# Mutating a nanobody against an IDEAL domain-containing protein

Our target is an IDEAL domain-containing protein from Bacillaceae.

Target sequence: MKNDFIVLAPFQYMIECTCPRPEHTFILDLHKGDIITVTEEKKYVDSLGWLLLVMVNDYSFFMFIDEIEEFIANKKITSLMDMELRMNYLEYKVNESLDGLNKEQFELFAKELNTLKSLQNELALT

Starting nanobody, numbered sequentially along the chain: QVQLVESGGGLVQAGGSLRLSCAASGSSVRFSNVGWYRQAPGKQRELVAAIGRLGRIYYADSVKGRFTLSRDNAKNTVYLQMNSLKPEDTAVYYCNVFRGEDYWGQGTQVTVSS

Predicted complex (target, then binder):
């Protein structure tokens, strides 16, 4: 599993074509559960920085690295590896909350865990 | 902290023109995706026009050829020139800056009378 990310919350992304024709720019709707594959192919745009070639929903385009980082920081996407690690942590915290009879913590962690389990199940069906 | 101030809305007769302005602070419009959205009563907010970091501009089909979006980096401001206005253009227009998260202005009312 290379740099694959799953969309946690829906958002729109404006794809800007690097070609000279402006009609090759359009709005991509990203839905919860969509997979974004970040490749190693990169390019530099003077004064704006580095981009990586990404693939999502049959589209390939270049995305700024700082945009990818902002999507992660704002919880719009997470890597599939980080999602698995987060689920393992949440399973531990749910069990800890049950052992300690802490209803508030149990409900908080269980809600997040169920959300991630739902996404994982959707991914397995596709 | 990103702040957006819209201006330029108002009442105009069909066929008329308005120029909307979105002045930004806390974020540079040169390095951000900046868009104009609109929302009519009882409808969902829809994207009208947007300019990206590479300078490419998107227009919704319903406004293409009538609206022109521009960016003034020195004033940190984005403009929407709206020509040949129609009653169906009546809506609250919102400026949006996207930087991993959406930032919105308060909106400006545009009313086009027949």
């Amino acid at each position: 599993m290379k740099n694959d990310f799953i969309v946690l919350a829906p958002f729109q992304y404006m794809i800007e074509c690097t070609c000279p024709r402006p009609e090759h720019t359009f709005i991509l709707d990203l839905h919860k559960g969509d997979i974004i594959t970040v490749t190693e192919e990169k390019k530099y745009v003077d004064s704006l920085g580095w981009l990586l070639l990404v693939m999502v929903n049959d589209y390939s385009f270049f995305m700024f690295i700082d945009e990818i980082e902002e999507f992660i920081a704002n919880k719009k996407i997470t890597s599939l590896m980080d999602m698995e690690l987060r689920m393992n942590y949440l399973e531990y915290k749910v069990n800890e909350s049950l052992d300690g009879l802490n209803k508030e913590q149990f409900e908080l962690f269980a809600k997040e865990l169920n959300t991630l389990k739902s996404l994982q199940n959707e991914l397995a069906l596709t | 902290q990103v702040q957006l101030v819209e201006s330029g809305g108002g009442l105009v007769q069909a066929g008329g023109s308005l120029r909307l302005s979105c002045a930004a602070s806390g974020s540079s419009v040169r390095f951000s995706n900046v868009g104009w959205y609109r929302q009519a009563p009882g409808k969902q907010r829809e994207l009208v026009a947007a300019i990206g970091r590479l300078g490419r501009i998107y227009y919704a089909d319903s406004v293409k050829g009538r609206f022109t979006l521009s960016r003034d980096n020195a004033k940190n401001t984005v403009y929407l020139q709206m020509n040949s206005l129609k009653p169906e253009d009546t809506a609250v227009y919102y400026c949006n800056v996207f930087r991993g998260e959406d930032y919105w202005g308060q909106g400006t009312q545009v009313t086009v009378s027949s």

Nothing here comes from a lab measurement: structures and outcomes alike are computed predictions.

## Gly52→Pro/Phe98→Arg

We begin with Gly52→Pro/Phe98→Arg in the binder, and predicted affinity is far lower. In the starting design, our running best, Gly52 of CDR2 grazes the target's Met14 and Glu16, while Phe98 of CDR3 rests against its Phe71. The candidate has no reliable pose, so we can only infer a cause: proline may constrain the loop, and arginine gives up an aromatic pairing.

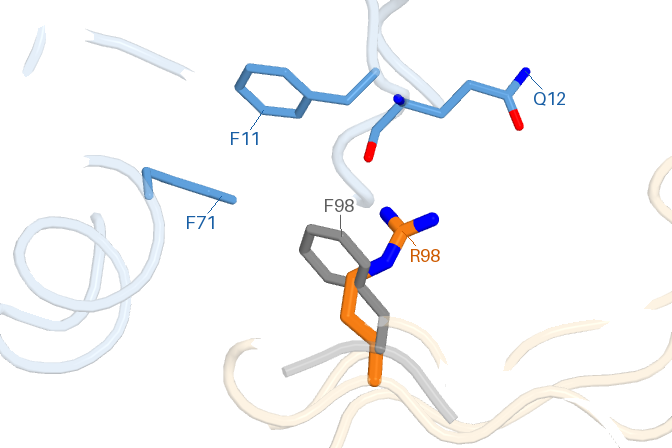
Phe98→Arg laid onto the earlier pose near Phe11, Gln12 and Phe71, with the old side chain gray, the new one orange and target residues blue. The close-ups each come from a single predicted structure, whose polar contacts are dashed; the description keeps to bonds found in a majority of the models.

## Asn33→Phe/Tyr58→Arg

With Asn33→Phe/Tyr58→Arg, the modelled interaction gets much weaker. In the running best, Asn33 of CDR1 hydrogen-bonds to the target's Glu67, and Tyr58 of CDR2 lies against its Ile27. The mutations put a bulky ring at a small polar site and a charge beside a hydrophobic residue. Either could hurt, but the pose is too uncertain to tell.

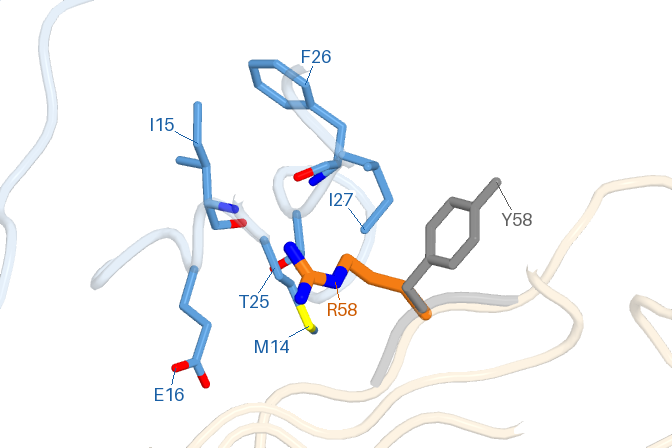
Tyr58→Arg laid onto the earlier pose near the target's Met14, Thr25, Phe26 and Ile27.

## Gly52→Arg/Gly100→Ala

Gly52→Arg/Gly100→Ala underperforms badly in silico. The binder's Gly100, in CDR3, uses its backbone to hydrogen-bond with Glu70 and Asn74 on a target helix. Alanine may disfavor that backbone shape, and arginine may not fit where Gly52 approaches the target. No dependable complex emerges to check either idea.

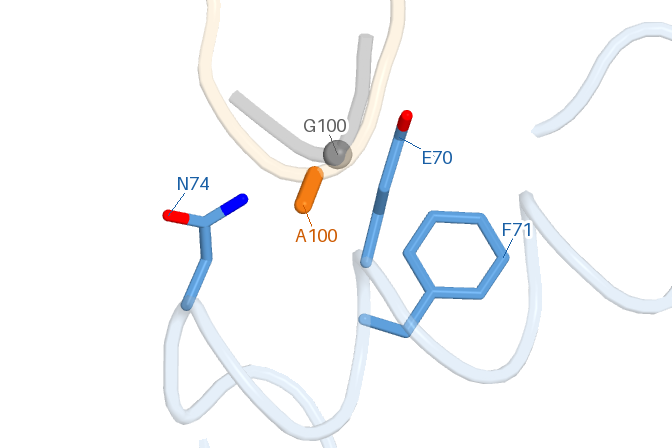
Gly100→Ala laid onto the earlier pose beside the target's Glu70, Phe71 and Asn74.

## Gly52→Ala/Tyr58→Phe

Next is Gly52→Ala/Tyr58→Phe, whose predicted affinity falls far below that of the running best. Chemically these are modest mutations: a methyl added near the target's Met14 and Glu16, and a hydroxyl removed from the ring on its Ile27. Yet the binder cannot be placed with confidence. Position 52 becomes a suspect, though it has never changed alone.

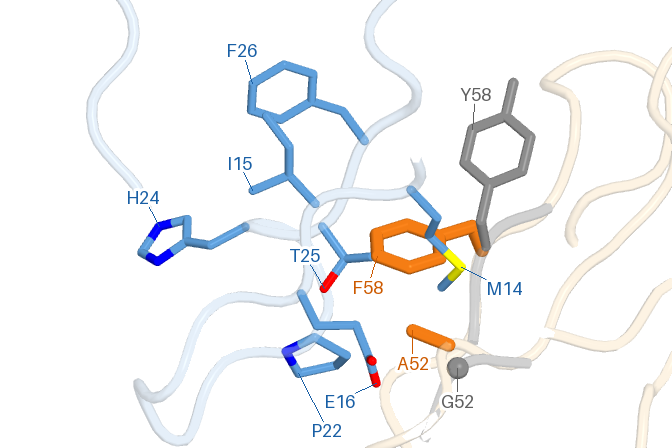
Gly52→Ala/Tyr58→Phe laid onto the earlier pose near the target's Met14, Glu16, Thr25 and Phe26.

## Asn33→Thr/Arg56→Val

Asn33→Thr/Arg56→Val outperforms the running best in silico and takes its place. Thr33 trades the hydrogen bond with the target's Glu67 for packing against Met14. In CDR2, Val56 gives up arginine's bonds to the target backbone at Cys17 and Cys19. It keeps its own backbone bond to Glu16, still rests on Glu16 and Thr25, and adds Met14 and Thr18.

Elsewhere, the binder's Arg53 gains a hydrogen bond to the backbone of the target's Leu48, and Phe98 leaves Phe71 for Gln12 and Tyr13. Compact, branched side chains seem to suit the surface around Met14, but we cannot divide the credit.

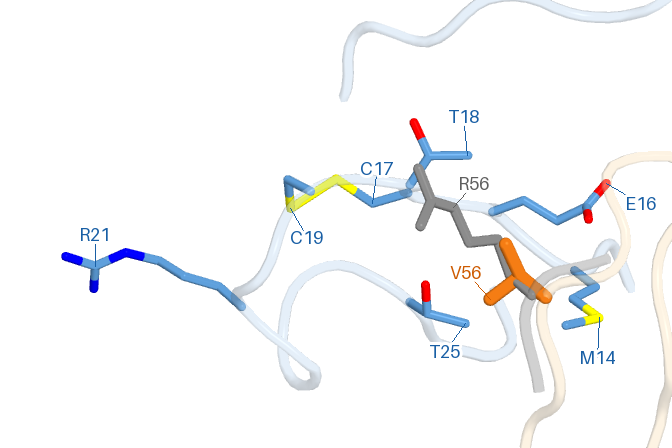
Arg56→Val among the target's Met14, Glu16, Cys17, Thr18, Cys19 and Thr25.

## Ala50→Glu/Arg53→Gln

For Ala50→Glu/Arg53→Gln, predicted affinity is much lower. Both sites are in CDR2. In the running best, Ala50 just brushes the target's Met14, while Arg53 forms a salt bridge with Asp66, lies against Phe64, and hydrogen-bonds with Glu16 and Leu48. The new pose is unreliable, but removing a positive charge and adding a negative one plausibly suits this acidic surface poorly.

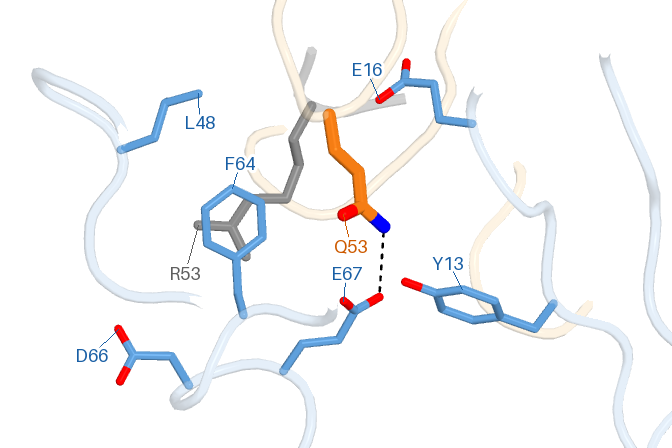
Arg53→Gln with the target's Glu16, Leu48, Phe64, Asp66 and Glu67.

## Phe31→Ile/Leu54→Asp

The modelled interaction weakens sharply with Phe31→Ile/Leu54→Asp. In the running best, Phe31 of CDR1 leans on the target's Leu48, and Leu54 of CDR2 nestles among Glu16, Thr18, Val45 and Phe64. Aspartate would bring a negative charge into a partly hydrophobic patch beside a glutamate. That is the likelier problem, although we have no trustworthy pose to confirm it.

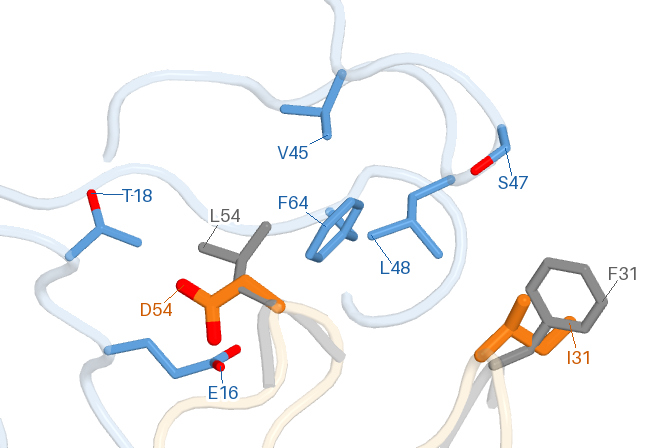
Phe31→Ile/Leu54→Asp laid onto the earlier pose near the target's Glu16, Val45, Leu48 and Phe64.

## Phe98→Glu/Arg99→Asn

Now take Phe98→Glu/Arg99→Asn, which underperforms by a wide margin in silico. In the running best, Phe98 covers the target's Gln12, Tyr13, Met14 and Ile27. Its neighbor Arg99 lies along Glu70 and makes a backbone hydrogen bond to Asn74. The candidate finds no convincing placement, perhaps because CDR3 loses packing and becomes more negative opposite an acidic helix.

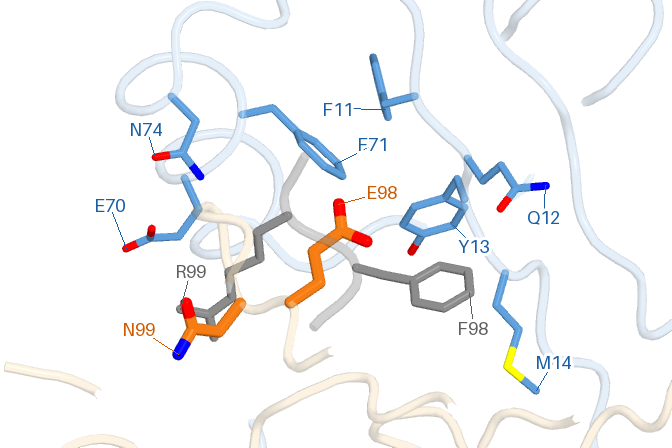
Phe98→Glu/Arg99→Asn laid onto the earlier pose near the target's Gln12, Tyr13, Glu70 and Asn74.

## Phe31→Leu/Tyr58→Leu

With Phe31→Leu/Tyr58→Leu, predicted affinity is higher, and we carry both mutations into the running best. Leu31 only skims the target's Leu48, suggesting that close packing there is dispensable. Leu58 lets go of Met14 and sits against Phe26 and Ile27, a strand surface that may fit a branched aliphatic chain better than a flat ring.

CDR3 adjusts too: Phe98 returns from the target's Gln12 to Phe71, Arg99 gains a salt bridge to Asp66, and Gly100 bonds to Asn74. Meanwhile, the binder's Leu47 loses touch with Ile27, and Val56 with Met14. The gain may therefore reflect a broader resettling.

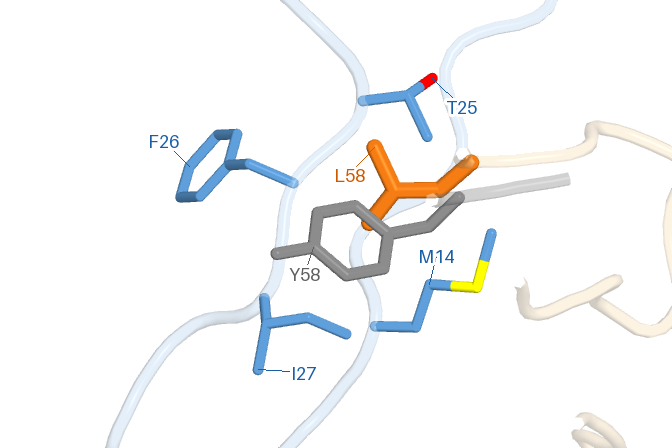
Tyr58→Leu beside the target's Met14, Thr25, Phe26 and Ile27.

## Leu54→Tyr/Arg99→Gln

Leu54→Tyr/Arg99→Gln makes the modelled interaction much weaker. Tyr54 keeps leucine's contacts and even reaches the target's Leu48, but the binder's Arg53 loses its hydrogen bond to that residue's backbone. Gln99 gives up the salt bridges with Asp66 and Glu70, remaining only loosely near Glu70 and Asn74. Crowding by the ring, lost charge pairing or both could be responsible.

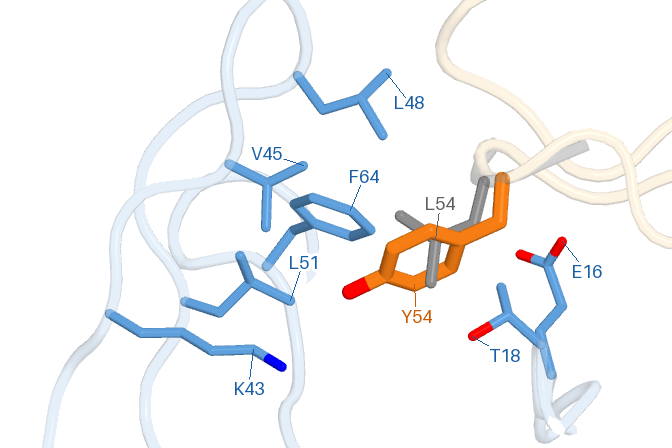
Leu54→Tyr among the target's Glu16, Thr18, Val45, Leu48 and Phe64.

## Val56→Lys/Arg99→Ser

Predicted affinity is essentially unchanged by Val56→Lys/Arg99→Ser, so the running best stays. Lys56 loses packing on the target's Thr18 and Thr25 but hydrogen-bonds to the backbone of Cys17 and Cys19, as the original arginine did. Ser99 exchanges the salt bridges for a hydrogen bond to Glu70, and the binder's Leu47 regains Ile27. Gains may offset losses here; in this combination, at least, Arg99 is replaceable.

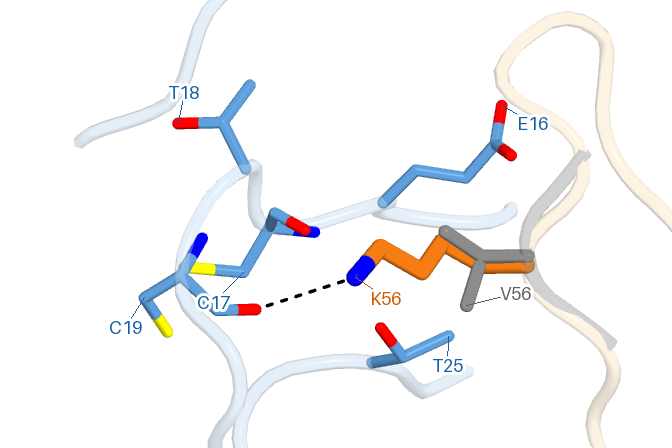
Val56→Lys beside the target's Glu16, Cys17, Thr18, Cys19 and Thr25.

## Thr33→Tyr/Phe98→Trp

Thr33→Tyr/Phe98→Trp heavily underperforms the running best in silico. Both mutations enlarge side chains that already touch the target, Thr33 at Met14 and Phe98 at Phe71. No credible pose results. Crowding is a reasonable guess, and would also fit the earlier candidate with phenylalanine at position 33.

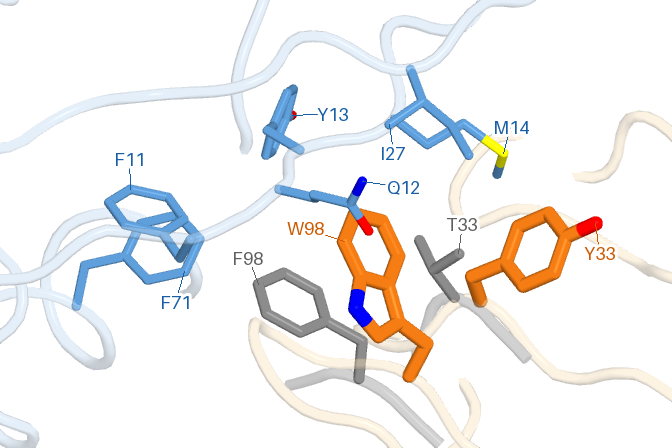
Thr33→Tyr/Phe98→Trp near the target's Gln12, Met14, Ile27 and Phe71.

## Val56→Asn/Leu58→Phe

For Val56→Asn/Leu58→Phe, predicted affinity is lower. Asn56 holds on to the target's Glu16 and Thr25 but loses Thr18, and Phe58 retains Ile27 but loses Phe26. In CDR3, Arg99's salt bridge to Asp66 and Gly100's bond to Asn74 disappear. The binder's framework picks up contacts, Tyr37 with Gln12 and Leu47 with Ile27, but these apparently cannot make up for the losses.

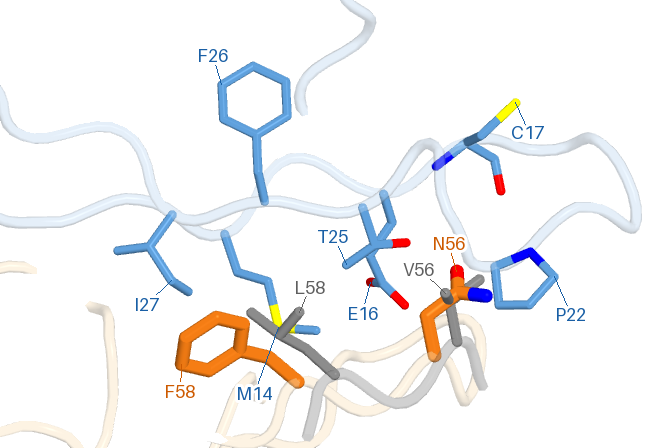
Val56→Asn/Leu58→Phe near the target's Glu16, Thr25, Phe26 and Ile27.

## Gly52→Ser/Leu54→Ala

The modelled interaction gets far weaker with Gly52→Ser/Leu54→Ala. Ser52 presses against the target's Met14, while Ala54 loses leucine's contacts and merely grazes Leu48. Notice the backbone: binder residues 53 through 56 all lose their hydrogen bonds to the target's Glu16. Either the added side chain or the missing leucine could have unseated the loop.

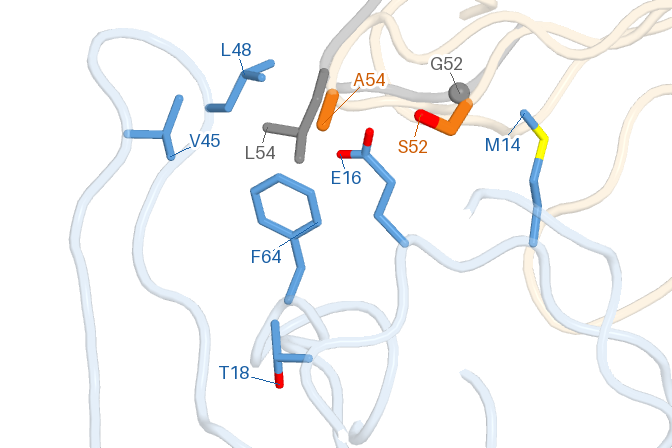
Gly52→Ser/Leu54→Ala near the target's Met14, Glu16, Val45, Leu48 and Phe64.

## Arg30→Gly/Gly52→Ser

Arg30→Gly/Gly52→Ser gives much lower predicted affinity. In CDR1, Gly30 cannot make arginine's hydrogen bond to the backbone of the target's Ser47. Ser52 again meets Met14, and although the binder's Leu47 regains Ile27, Arg53 and Leu54 lose their backbone bonds to Glu16. This time leucine is still present, so the shared serine is the likelier cause of the loop's detachment.

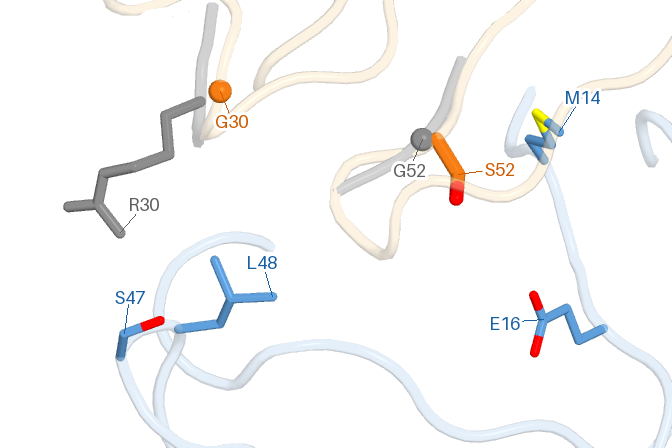
Arg30→Gly/Gly52→Ser beside the target's Met14, Glu16, Ser47 and Leu48.

## Phe98→Lys/Glu101→Arg

With Phe98→Lys/Glu101→Arg, the modelled interaction gets stronger, and this candidate becomes the running best. Lys98 leaves the target's Phe71 and hydrogen-bonds to Gln12, as does the binder's Tyr37. Arg101 rests on Asn74 just as glutamate did, while Gly100 loses its bond there.

A more positive CDR3 may complement the acidic target, though neither new residue forms a salt bridge. Remember that arginine at position 98 fared poorly in silico, but it came with Pro52, which may have masked any benefit.

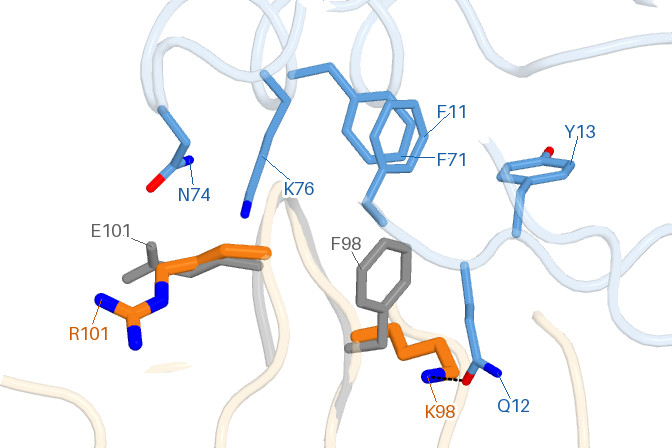
Phe98→Lys/Glu101→Arg near the target's Gln12, Phe71, Asn74 and Lys76.

## Ser32→Tyr/Arg53→Leu

Ser32→Tyr/Arg53→Leu underperforms the running best in silico. Position 32, in CDR1, makes no lasting contact with the target before or after. Leu53 keeps the backbone bond to Glu16 and packs against Leu48 and Phe64, but forfeits the salt bridge to Asp66 and the hydrogen bond to Leu48. The binder's Leu54 also leaves Phe64, Lys98 releases Gln12, and Arg99 shifts its packing from Glu70 to Glu67. Hydrophobic contact alone seems unable to replace arginine at position 53.

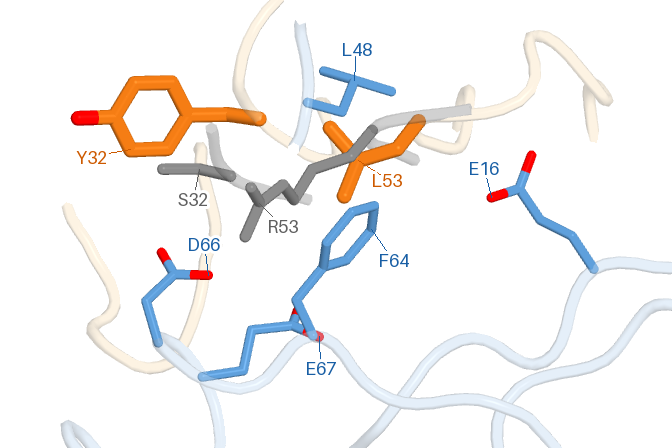
Ser32→Tyr/Arg53→Leu, with the target's Glu16, Leu48, Phe64, Asp66 and Glu67.

## The overall best design

The overall best carries Phe31→Leu/Asn33→Thr/Arg56→Val/Tyr58→Leu/Phe98→Lys/Glu101→Arg. Its predicted affinity is far higher than that of the starting nanobody, and its interface is modelled with confidence.

Final sequence: QVQLVESGGGLVQAGGSLRLSCAASGSSVRLSTVGWYRQAPGKQRELVAAIGRLGVILYADSVKGRFTLSRDNAKNTVYLQMNSLKPEDTAVYYCNVKRGRDYWGQGTQVTVSS

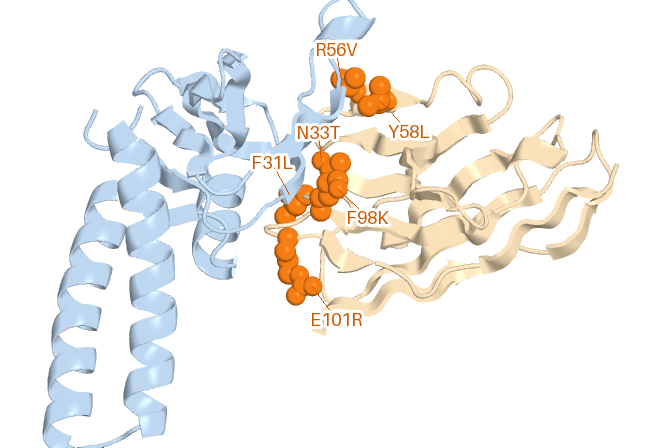
The whole final complex, with the target pale blue, the binder pale orange and side chains that differ from the start as orange spheres.

## What this target wants from a binder

Above all, the predictions favor a CDR2 whose backbone, from residue 53 through 56, hydrogen-bonds to the target's Glu16. That arrangement seems to need glycine at 52. It goes with arginine at 53, pairing with the target's Asp66, and leucine at 54, resting on its Val45 and Phe64.

Around this anchor, they favor compact, branched side chains: Thr33 on the target's Met14, Val56 on Thr18 and Thr25, and Leu58 on Phe26 and Ile27. Lysine at 56 also appears workable. At the edges, the binder's Arg30 reaches the target's Ser47, and framework residues Tyr37 and Leu47 meet Gln12 and Ile27.

In CDR3 they favor positive charge, with Lys98 at the target's Gln12, Arg101 at Asn74, and the more replaceable Arg99 at Asp66 and Glu70.

Because mutations always came in pairs, each single preference is an inference. With that caution, the predictions favor avoiding any side chain at binder position 52, aromatic rings at 33 and 58, substitutions at 53 and 54, and new acidic residues facing this already acidic target.